# Reading an antibody interface, one side chain at a time

The starting design is an antibody Fv modelled against a bacterial target, the lineage-specific thermal regulator protein. Its heavy chain covers a target loop and the start of a helix, while its light chain lies along a neighbouring strand. Every gain, loss and tie described here is a computational estimate, and the structures too are computed rather than measured.

Target sequence: MAKSPAPALLQGTLDLLILHALQRGSLHGYAIAQTIHLLSDEVLRVEEGSLYPALYRLELDGAIAATWGLSENNRKAKYYELTRHGRRVLAAQHDTWTRLSMAVGRVLANQP

Starting design: VH: QITLKESGPTLVKPTQTLTLTCTFSGFPNELEAGVQSWIRQPPGKALEWLASIYLNDTKFYNPSLKSRLTVTKDTSKNQVVLTMTNMDPVDTATYYCARLVTIFFDYWGQGTLVTVSS VL: DIQMTQSPSSLSTSVGDRVTITCRASQDVSNRLAWYQQKPGKAPKLLIYDADSLESGVASRFSGSGSGTDFTFTISSLQPEDVATYFCQQAGIIPFTFGQGTKLEIK

Structure prediction before any mutation:
Amino acid sequence: MAKSPAPALLQGTLDLLILHALQRGSLHGYAIAQTIHLLSDEVLRVEEGSLYPALYRLELDGAIAATWGLSENNRKAKYYELTRHGRRVLAAQHDTWTRLSMAVGRVLANQP
Amino acid sequence: QITLKESGPTLVKPTQTLTLTCTFSGFPNELEAGVQSWIRQPPGKALEWLASIYLNDTKFYNPSLKSRLTVTKDTSKNQVVLTMTNMDPVDTATYYCARLVTIFFDYWGQGTLVTVSS
Amino acid sequence: DIQMTQSPSSLSTSVGDRVTITCRASQDVSNRLAWYQQKPGKAPKLLIYDADSLESGVASRFSGSGSGTDFTFTISSLQPEDVATYFCQQAGIIPFTFGQGTKLEIK
């Protein structure tokens, strides 16, 4: 019995999910992807090829900030957290998503 | 109005353990209260960051002091607690609680002077 | 640990003068630098974050610039209430570290 492949993220939604994952604190990149996976009841899987370019864009836009730290094994790790700007971006993107999902739902429910 | 207030002993003997509590209030919600940190300032010297604790329980400690430091939180009480073991006279300082916004400290408590002496 | 070196360590100047304080990081910290003001017996006050962004409620005579390792804090026209110690803080690399401070006085 084959499992269905994980659904692809809608274009533009990855940023929203990353920002949401960072609301409660600093996380490194692997932990961000794991958080999205767990919160989606293991439905959404964010690959490194999508994740790190999005983190780079969000950092350049000033929505997240990175700090290099040492793990308990003295290994360098890059930790990300929301900026003040990032919290505003999150709120705006969440609102946009809510409006979009409701609008799509109305189109699908209404007769042409 | 946002406030942070440090409480705990002001005099500690060498080798004893210091426990300080930061009580914070006035933040509009738990997410805005977010990240509390401990920073100390010896008299006439530079500030020294000690520890930060996030809502998701991620913790960072100053590596030079990590073996002596423990930071914990109780979000239901709006409190963050610092424990520092094996106190020494060089640890005499004003201890501040501060909110970390991203990576900078925008709200500070008034500070509490802790003197370590026999 | 990142060493933050401020210059000068103290400065005495006149009301209305332009004040410049520098901060050098021992390693690249990008724009992850803040400037604080501390008056005697008081907690520090955040003035500038992200190297050049003015904190809300802070007078516009205060400004910051720089990136990487070299940062500058400026008071465009010194006022009597600006007598304080000023210091930088980097947050590019844990542990967060602070400069030793610049004591500013009116002569």
């Amino acid at each position: 019995m084959a499992k269905s492949p994980a659904p692809a993220l809608l274009q533009g939604t990855l940023d929203l999910l990353i920002l949401h994952a960072l609301q409660r604190g600093s996380l490194h990149g692997y932990a961000i992807a794991q958080t999205i996976h767990l919160l989606s009841d293991e439905v959404l899987r964010v690959e490194e090829g999508s994740l790190y370019p999005a983190l780079y864009r969000l950092e350049l836009d000033g929505a997240i900030a990175a700090t290099w730290g040492l793990s308990e094994n003295n290994r360098k790790a890059k930790y990300y957290e929301l900026t003040r700007h990032g919290r505003r971006v999150l709120a705006a993107q969440h609102d946009t998503w809510t409006r979009l999902s409701m609008a799509v739902g109305r189109v699908l429910a209404n007769q042409p | 109005q946002i406030t942070l207030k440090e409480s705990g002993p002001t005099l500690v003997k060498p080798t004893q353990t210091l426990t300080l509590t930061c009580t914070f209030s006035g933040f509009p919600n738990e997410l805005e209260a977010g990240v509390q940190s401990w920073i100390r300032q010896p008299p006439g010297k530079a500030l020294e960051w000690l520890a930060s604790i996030y809502l998701n329980d991620t913790k960072f400690y100053n590596p030079s002091l990590k073996s002596r430091l423990t930071v914990t939180k109780d979000t239901s009480k709006n409190q963050v607690v610092l424990t520092m073991t094996n106190m020494d006279p060089v640890d005499t300082a004003t201890y501040y609680c501060a909110r970390l916004v991203t990576i900078f400290f925008d709200y500070w408590g008034q500070g509490t002077l802790v003197t370590v002496s026999s | 640990d990142i060493q933050m070196t401020q210059s000068p360590s103290s400065l005495s100047t006149s009301v209305g003068d332009r004040v410049t304080i520098t901060c050098r990081a021992s390693q690249d910290v990008s724009n992850r630098l803040a400037w604080y003001q501390q008056k005697p017996g008081k907690a520090p006050k955040l003035l500038i974050y992200d190297a050049d962004s003015l904190e809300s409620g802070v007078a516009s005579r205060f400004s910051g610039s720089g990136s990487g390792t070299d940062f500058t804090f400026t008071i465009s026209s010194l006022q009597p209430e600006d007598v304080a110690t000023y210091f930088c803080q980097q947050a590019g690399i844990i542990p967060f570290t602070f400069g030793q401070g610049t004591k500013l006085e009116i002569k």

Binder residues carry H: for heavy or L: for light, and unprefixed residues belong to the target. Numbering runs sequentially along each chain rather than following an antibody scheme.

CDR-H2 cradles the target's Arg24 to Ser26 loop, with H:Glu30 of CDR-H1 adding a salt bridge to Arg24. CDR-H3 meets Leu82, Thr83 and Arg84, and that arginine pairs with H:Asp106 and L:Glu55. CDR-L3 uses its backbone to hydrogen-bond with Thr67 and Trp68.

## CDR-H3 and the CDR-L1 flank

The first variant changes H:Thr102 to Arg, and computed binding drops sharply. The threonine rests against Thr83 and hydrogen-bonds to the Leu82 backbone. With arginine, the model cannot place the binder reliably, so there are no new contacts to interpret.

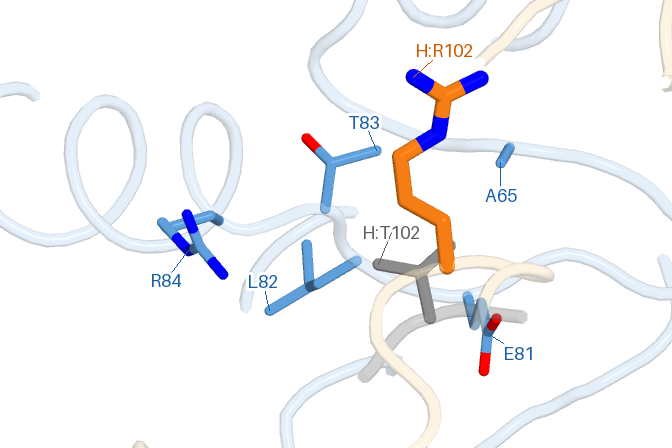
H:Thr102 to Arg near Leu82, Thr83 and Arg84, with the old side chain gray, the new one orange and target residues blue. Throughout, dashed lines are the polar contacts of just the one model drawn; the discussion ignores those that don't recur across predictions.

Changing L:Arg32 to Ile in CDR-L1 gives a far poorer predicted binder. The arginine forms a salt bridge with Glu59 and lies against Ala65, whereas the variant has no dependable binding geometry. Isoleucine probably lacks the reach and polarity this spot calls for.

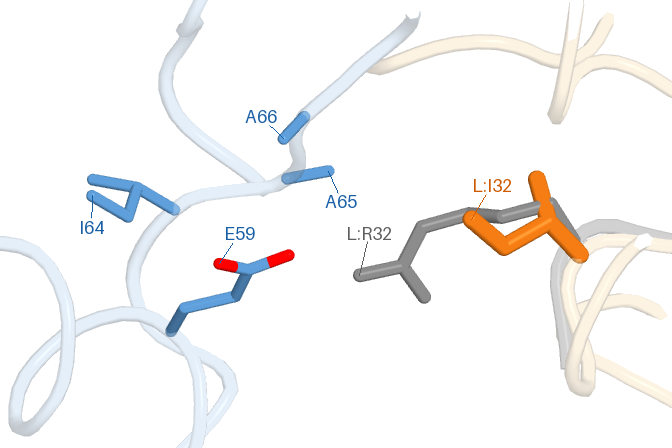
L:Arg32 to Ile, overlaid on the earlier design's pose, with Glu59, Ala65 and Ala66.

With H:Val101 to Asp in CDR-H3, the modelled interface improves. Valine simply leans on Arg84. Aspartate keeps that contact and forms salt bridges with both Arg84 and Arg87, so matching the helix's positive charge is the likely benefit. This variant becomes the working design, the best so far and the base for further substitutions.

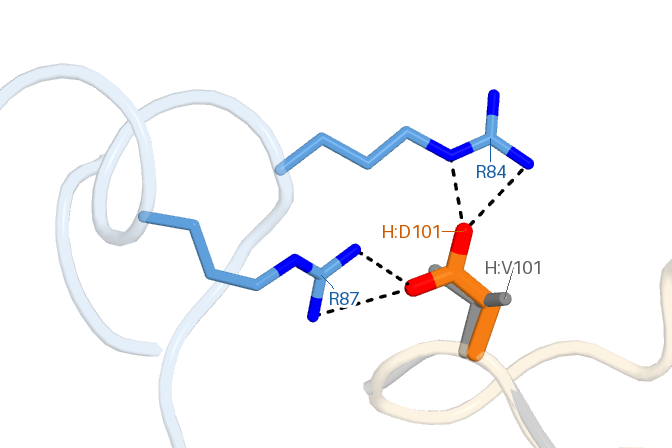
H:Val101 to Asp beside Arg84 and Arg87.

On this new background, H:Thr102 to Arg scores below the working design. Threonine touches Glu81 and Thr83 and bonds to the Leu82 backbone. Arginine keeps only the Thr83 contact and presses against Arg84. Charge repulsion and the lost hydrogen bond plausibly outweigh a new contact between H:Ile103 and Glu81.

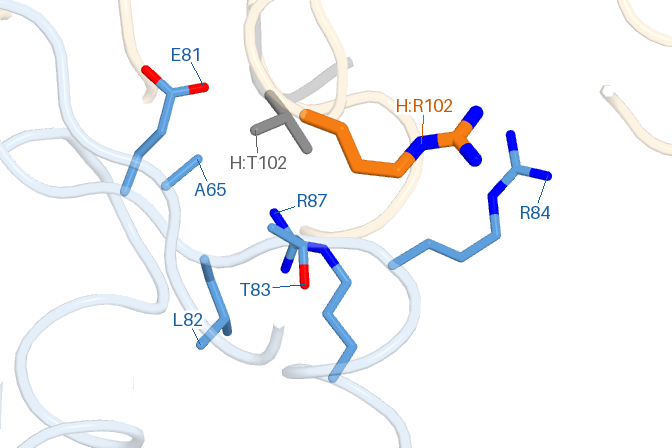
H:Thr102 to Arg among Glu81, Leu82, Thr83 and Arg84.

## CDR-H2 and the Arg24 loop

Computed binding goes down with H:Phe60 to Tyr. Phenylalanine nestles against Ser26 and Tyr79, and tyrosine trades that packing for a hydrogen bond to Ser26. H:Thr58 also loses its bond to the Ser26 backbone, and L:Ile94 its contact with Gly69. Accommodating the hydroxyl may disturb the wider fit.

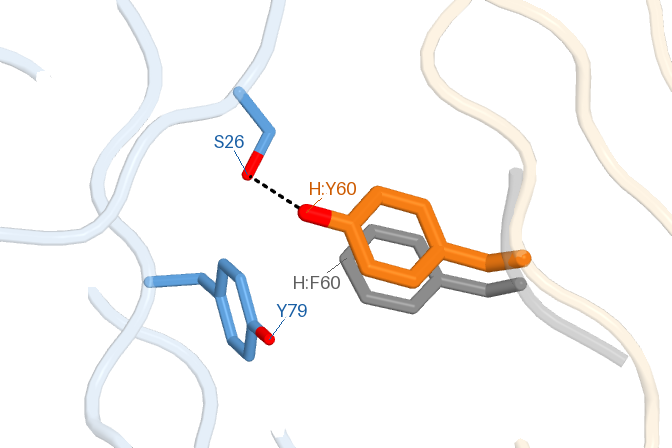
H:Phe60 to Tyr with Ser26 and Tyr79.

H:Asn56 to Trp is expected to reduce affinity greatly. Asparagine sits close against Arg24 and Gly25, its backbone hydrogen-bonded to that of Arg24. The variant yields no trustworthy pose, perhaps because an indole ring is too bulky for so close an approach.

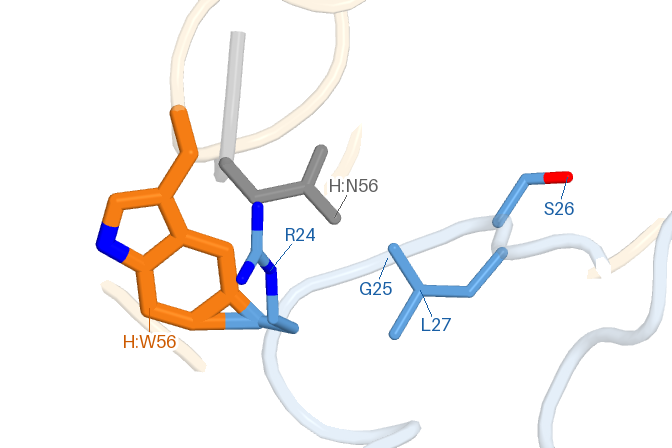
H:Asn56 to Trp along Arg24, Gly25, Ser26 and Leu27.

## Along the Thr67 strand

Changing H:Ile103 to Gly in CDR-H3 makes a better predicted binder. Isoleucine only grazes Ala65, Thr67 and Glu81, and glycine just brushes Glu81. The larger changes are next door: H:Thr102 gains packing against Ala65 and a backbone hydrogen bond to Glu81 while giving up its bond to Leu82, and H:Asp101 loses its packing against Arg84. The loop may be settling differently, though the contacts give no clear cause for the gain. The working design now carries H:Asp101 and H:Gly103.

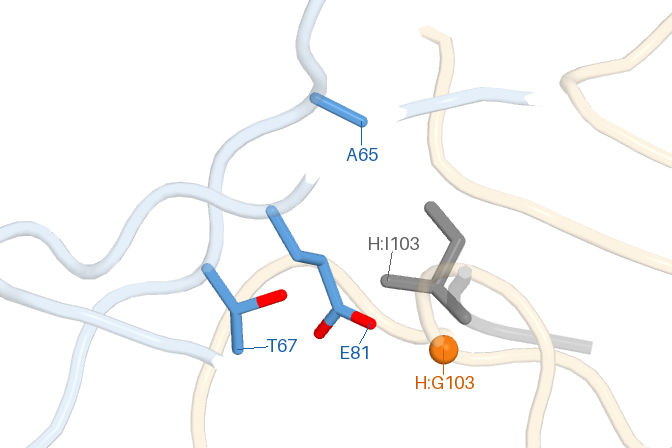
H:Ile103 to Gly near Ala65, Thr67 and Glu81.

In CDR-L3, L:Ile93 to Arg leaves computed binding about level. Isoleucine skims Thr67 and Trp68, while arginine lies more fully against Trp68 but approaches the positive Lys76. The two effects may cancel, and isoleucine stays.

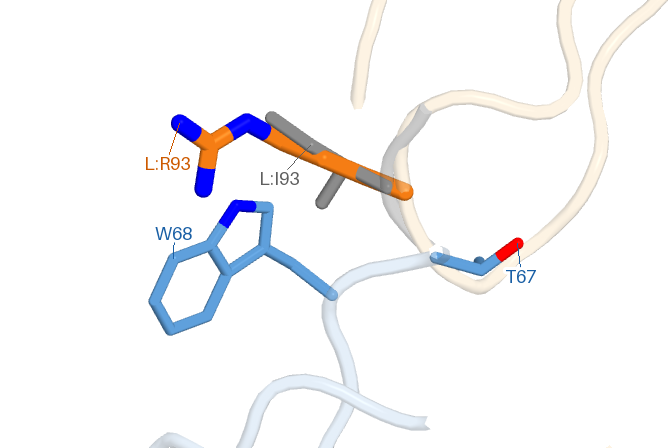
L:Ile93 to Arg beside Thr67 and Trp68.

## Between Arg24 and Glu81

The H:Tyr54 to His variant scores alongside the working design and is not retained. Both rings contact Gly25, Ser26 and Glu81 from CDR-H2, but histidine hydrogen-bonds to the Ser26 backbone instead of Glu81. This looks like an even exchange.

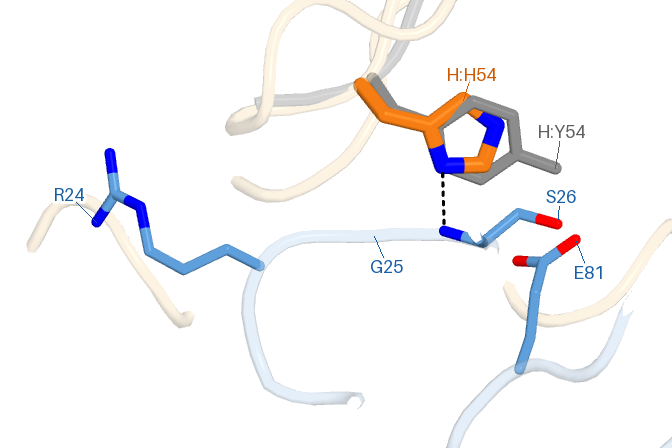
H:Tyr54 to His with Gly25, Ser26 and Glu81.

Next door, H:Leu55 to Glu makes little difference to predicted affinity. Glutamate preserves leucine's packing and backbone hydrogen bond with Arg24 and adds a salt bridge. The cost of pulling water away from the charges may offset that attraction. The working design keeps leucine.

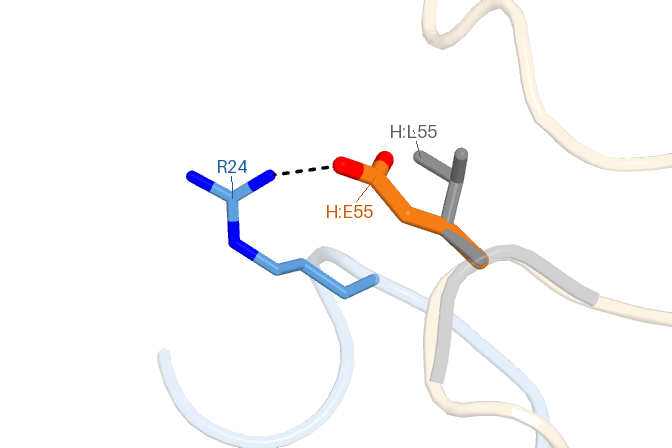
H:Leu55 to Glu next to Arg24.

Back in CDR-H3, H:Gly103 to Leu gives a comparable predicted binder. Where glycine hardly reaches the target, leucine packs against Ala65, Thr67 and Glu81 and takes over the backbone bond to Glu81 from H:Thr102. That threonine loses its Ala65 and Glu81 packing but bonds to the Arg84 backbone, and L:Arg32 regains its Glu59 and Ala65 contacts. Glycine stays, but the tie suggests that size alone was not isoleucine's drawback. Its branching near the backbone may matter more.

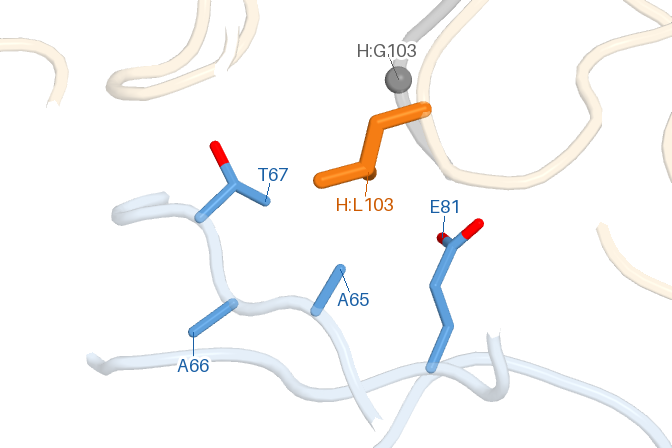
H:Gly103 to Leu among Ala65, Thr67 and Glu81.

## CDR-H1 and the lightly contacting positions

With H:Leu31 to Tyr, the modelled interface holds steady. Leucine makes glancing contact with Gln23 and Arg24, and the larger ring settles against Gln23. That extra contact appears to be worth little, and it is not carried forward.

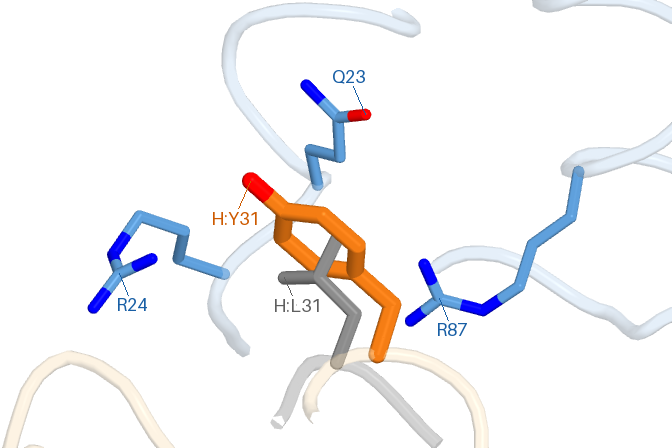
H:Leu31 to Tyr near Gln23 and Arg24.

Shortening H:Glu32 to Asp is also neutral for computed binding. A faint contact with Arg87 disappears, while H:Asp101 recovers its packing against Arg84. Little seems to depend on glutamate's extra reach, and the working design is unchanged.

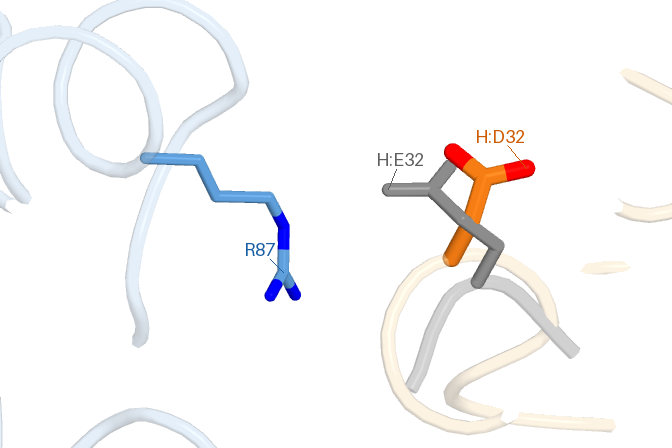
H:Glu32 to Asp with Arg87.

In CDR-H2, H:Thr58 to Lys scores about the same as the working design. Threonine is only marginally in touch with Ser26 here, whereas lysine extends to pack against Tyr79 and hydrogen-bond with it. Pinning down a flexible side chain may cost what those contacts return, and threonine remains.

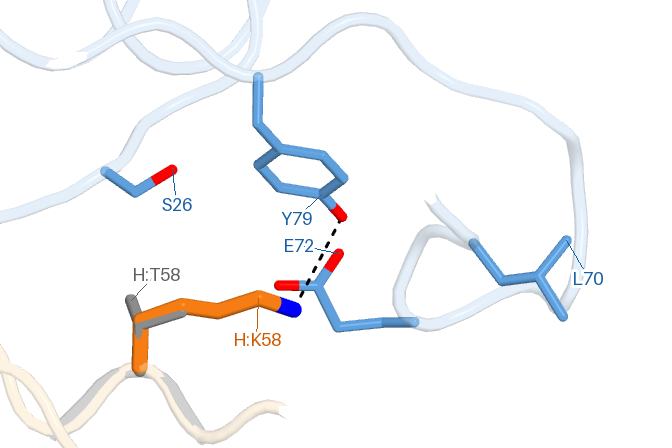
H:Thr58 to Lys near Ser26 and Tyr79.

Changing L:Phe96 to Leu in CDR-L3 is expected to leave affinity much as it is. The ring only brushes Thr67, and leucine makes no lasting target contact, so there is probably little to lose. Phenylalanine is kept.

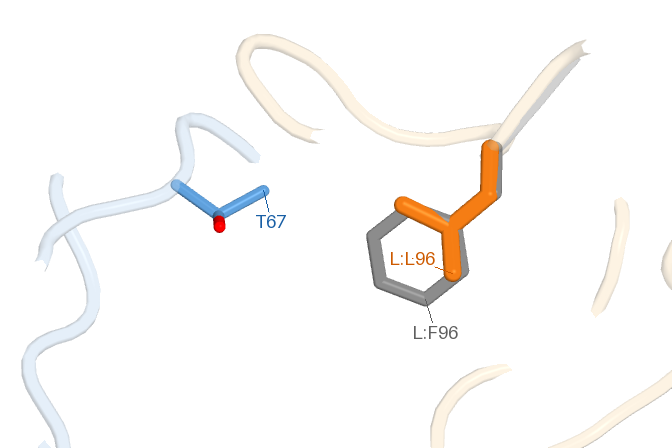
L:Phe96 to Leu beside Thr67.

With H:Val35 to Arg in CDR-H1, computed binding goes up substantially. Valine has no consistent contact with the target, but arginine reaches Glu81 and forms a salt bridge. H:Leu31 now packs against Arg24, and L:Phe96 against Thr67. These gains apparently outweigh two like-charge approaches, H:Arg35 near Arg87 and H:Asp101 near Glu81. The arginine joins the working design.

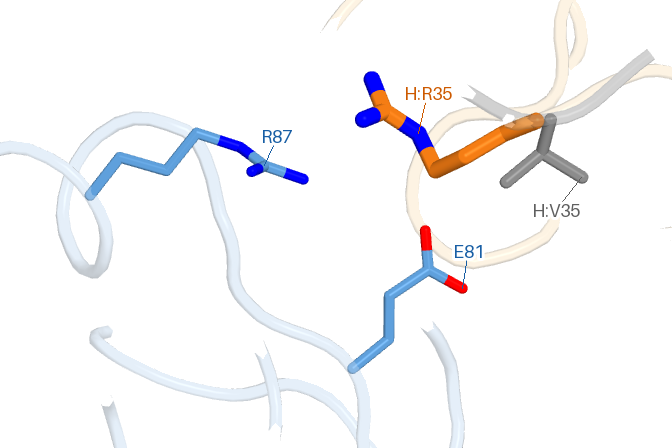
H:Val35 to Arg with Glu81 and Arg87.

Trimming H:Thr58 to Gly produces no clear shift in predicted binding. Threonine hydrogen-bonds to the Ser26 backbone in this background, and glycine loses touch with the target. Packing of H:Leu31 against Arg24 and of H:Asn56 against Gly25 goes too. The contacts do not explain why these losses are tolerated, and threonine stays.

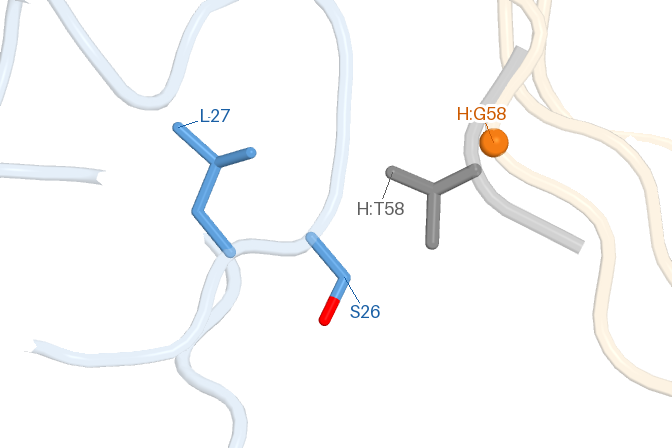
H:Thr58 to Gly near Ser26 and Leu27.

## The whole interface

The best design overall combines H:Val35 to Arg, H:Val101 to Asp and H:Ile103 to Gly. It is a far better predicted binder than the start, and its interface is modelled with confidence.

Final design: VH: QITLKESGPTLVKPTQTLTLTCTFSGFPNELEAGRQSWIRQPPGKALEWLASIYLNDTKFYNPSLKSRLTVTKDTSKNQVVLTMTNMDPVDTATYYCARLDTGFFDYWGQGTLVTVSS VL: DIQMTQSPSSLSTSVGDRVTITCRASQDVSNRLAWYQQKPGKAPKLLIYDADSLESGVASRFSGSGSGTDFTFTISSLQPEDVATYFCQQAGIIPFTFGQGTKLEIK

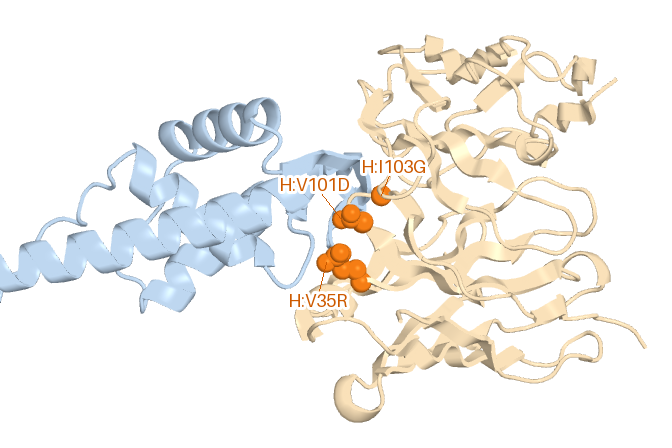
The final complex, with the target pale blue, the binder pale orange and the side chains that differ from the start as orange spheres.

For this target, the predictions favor well-placed complementary charges. A long, positive side chain at H:35 reaches Glu81, and an acid at H:101 joins H:Asp106 and L:Glu55 around Arg84. H:Glu30 and H:Glu32 pair with Arg24 and Arg87 respectively, though a further salt bridge to Arg24 brings no computed gain.

They also favor a close fit to the Arg24 loop, with compact asparagine at H:56, phenylalanine at H:60 and a hydrogen-bonding ring, tyrosine or histidine, at H:54. Along the strands, the preferred arrangement has small, polar threonine at H:102, the CDR-L3 backbone bonded to Thr67 and Trp68, and long, polar arginine at L:32, which bonds to the Ala66 backbone in the final model. H:103 accepts glycine or leucine, and H:31, H:58, L:93 and L:96 tolerate the alternatives tried.

The changes to avoid, by these predictions, are arginine at H:102 beside Arg84, a bulky ring at H:56, a shorter hydrophobic side chain at L:32 and an added hydroxyl at H:60.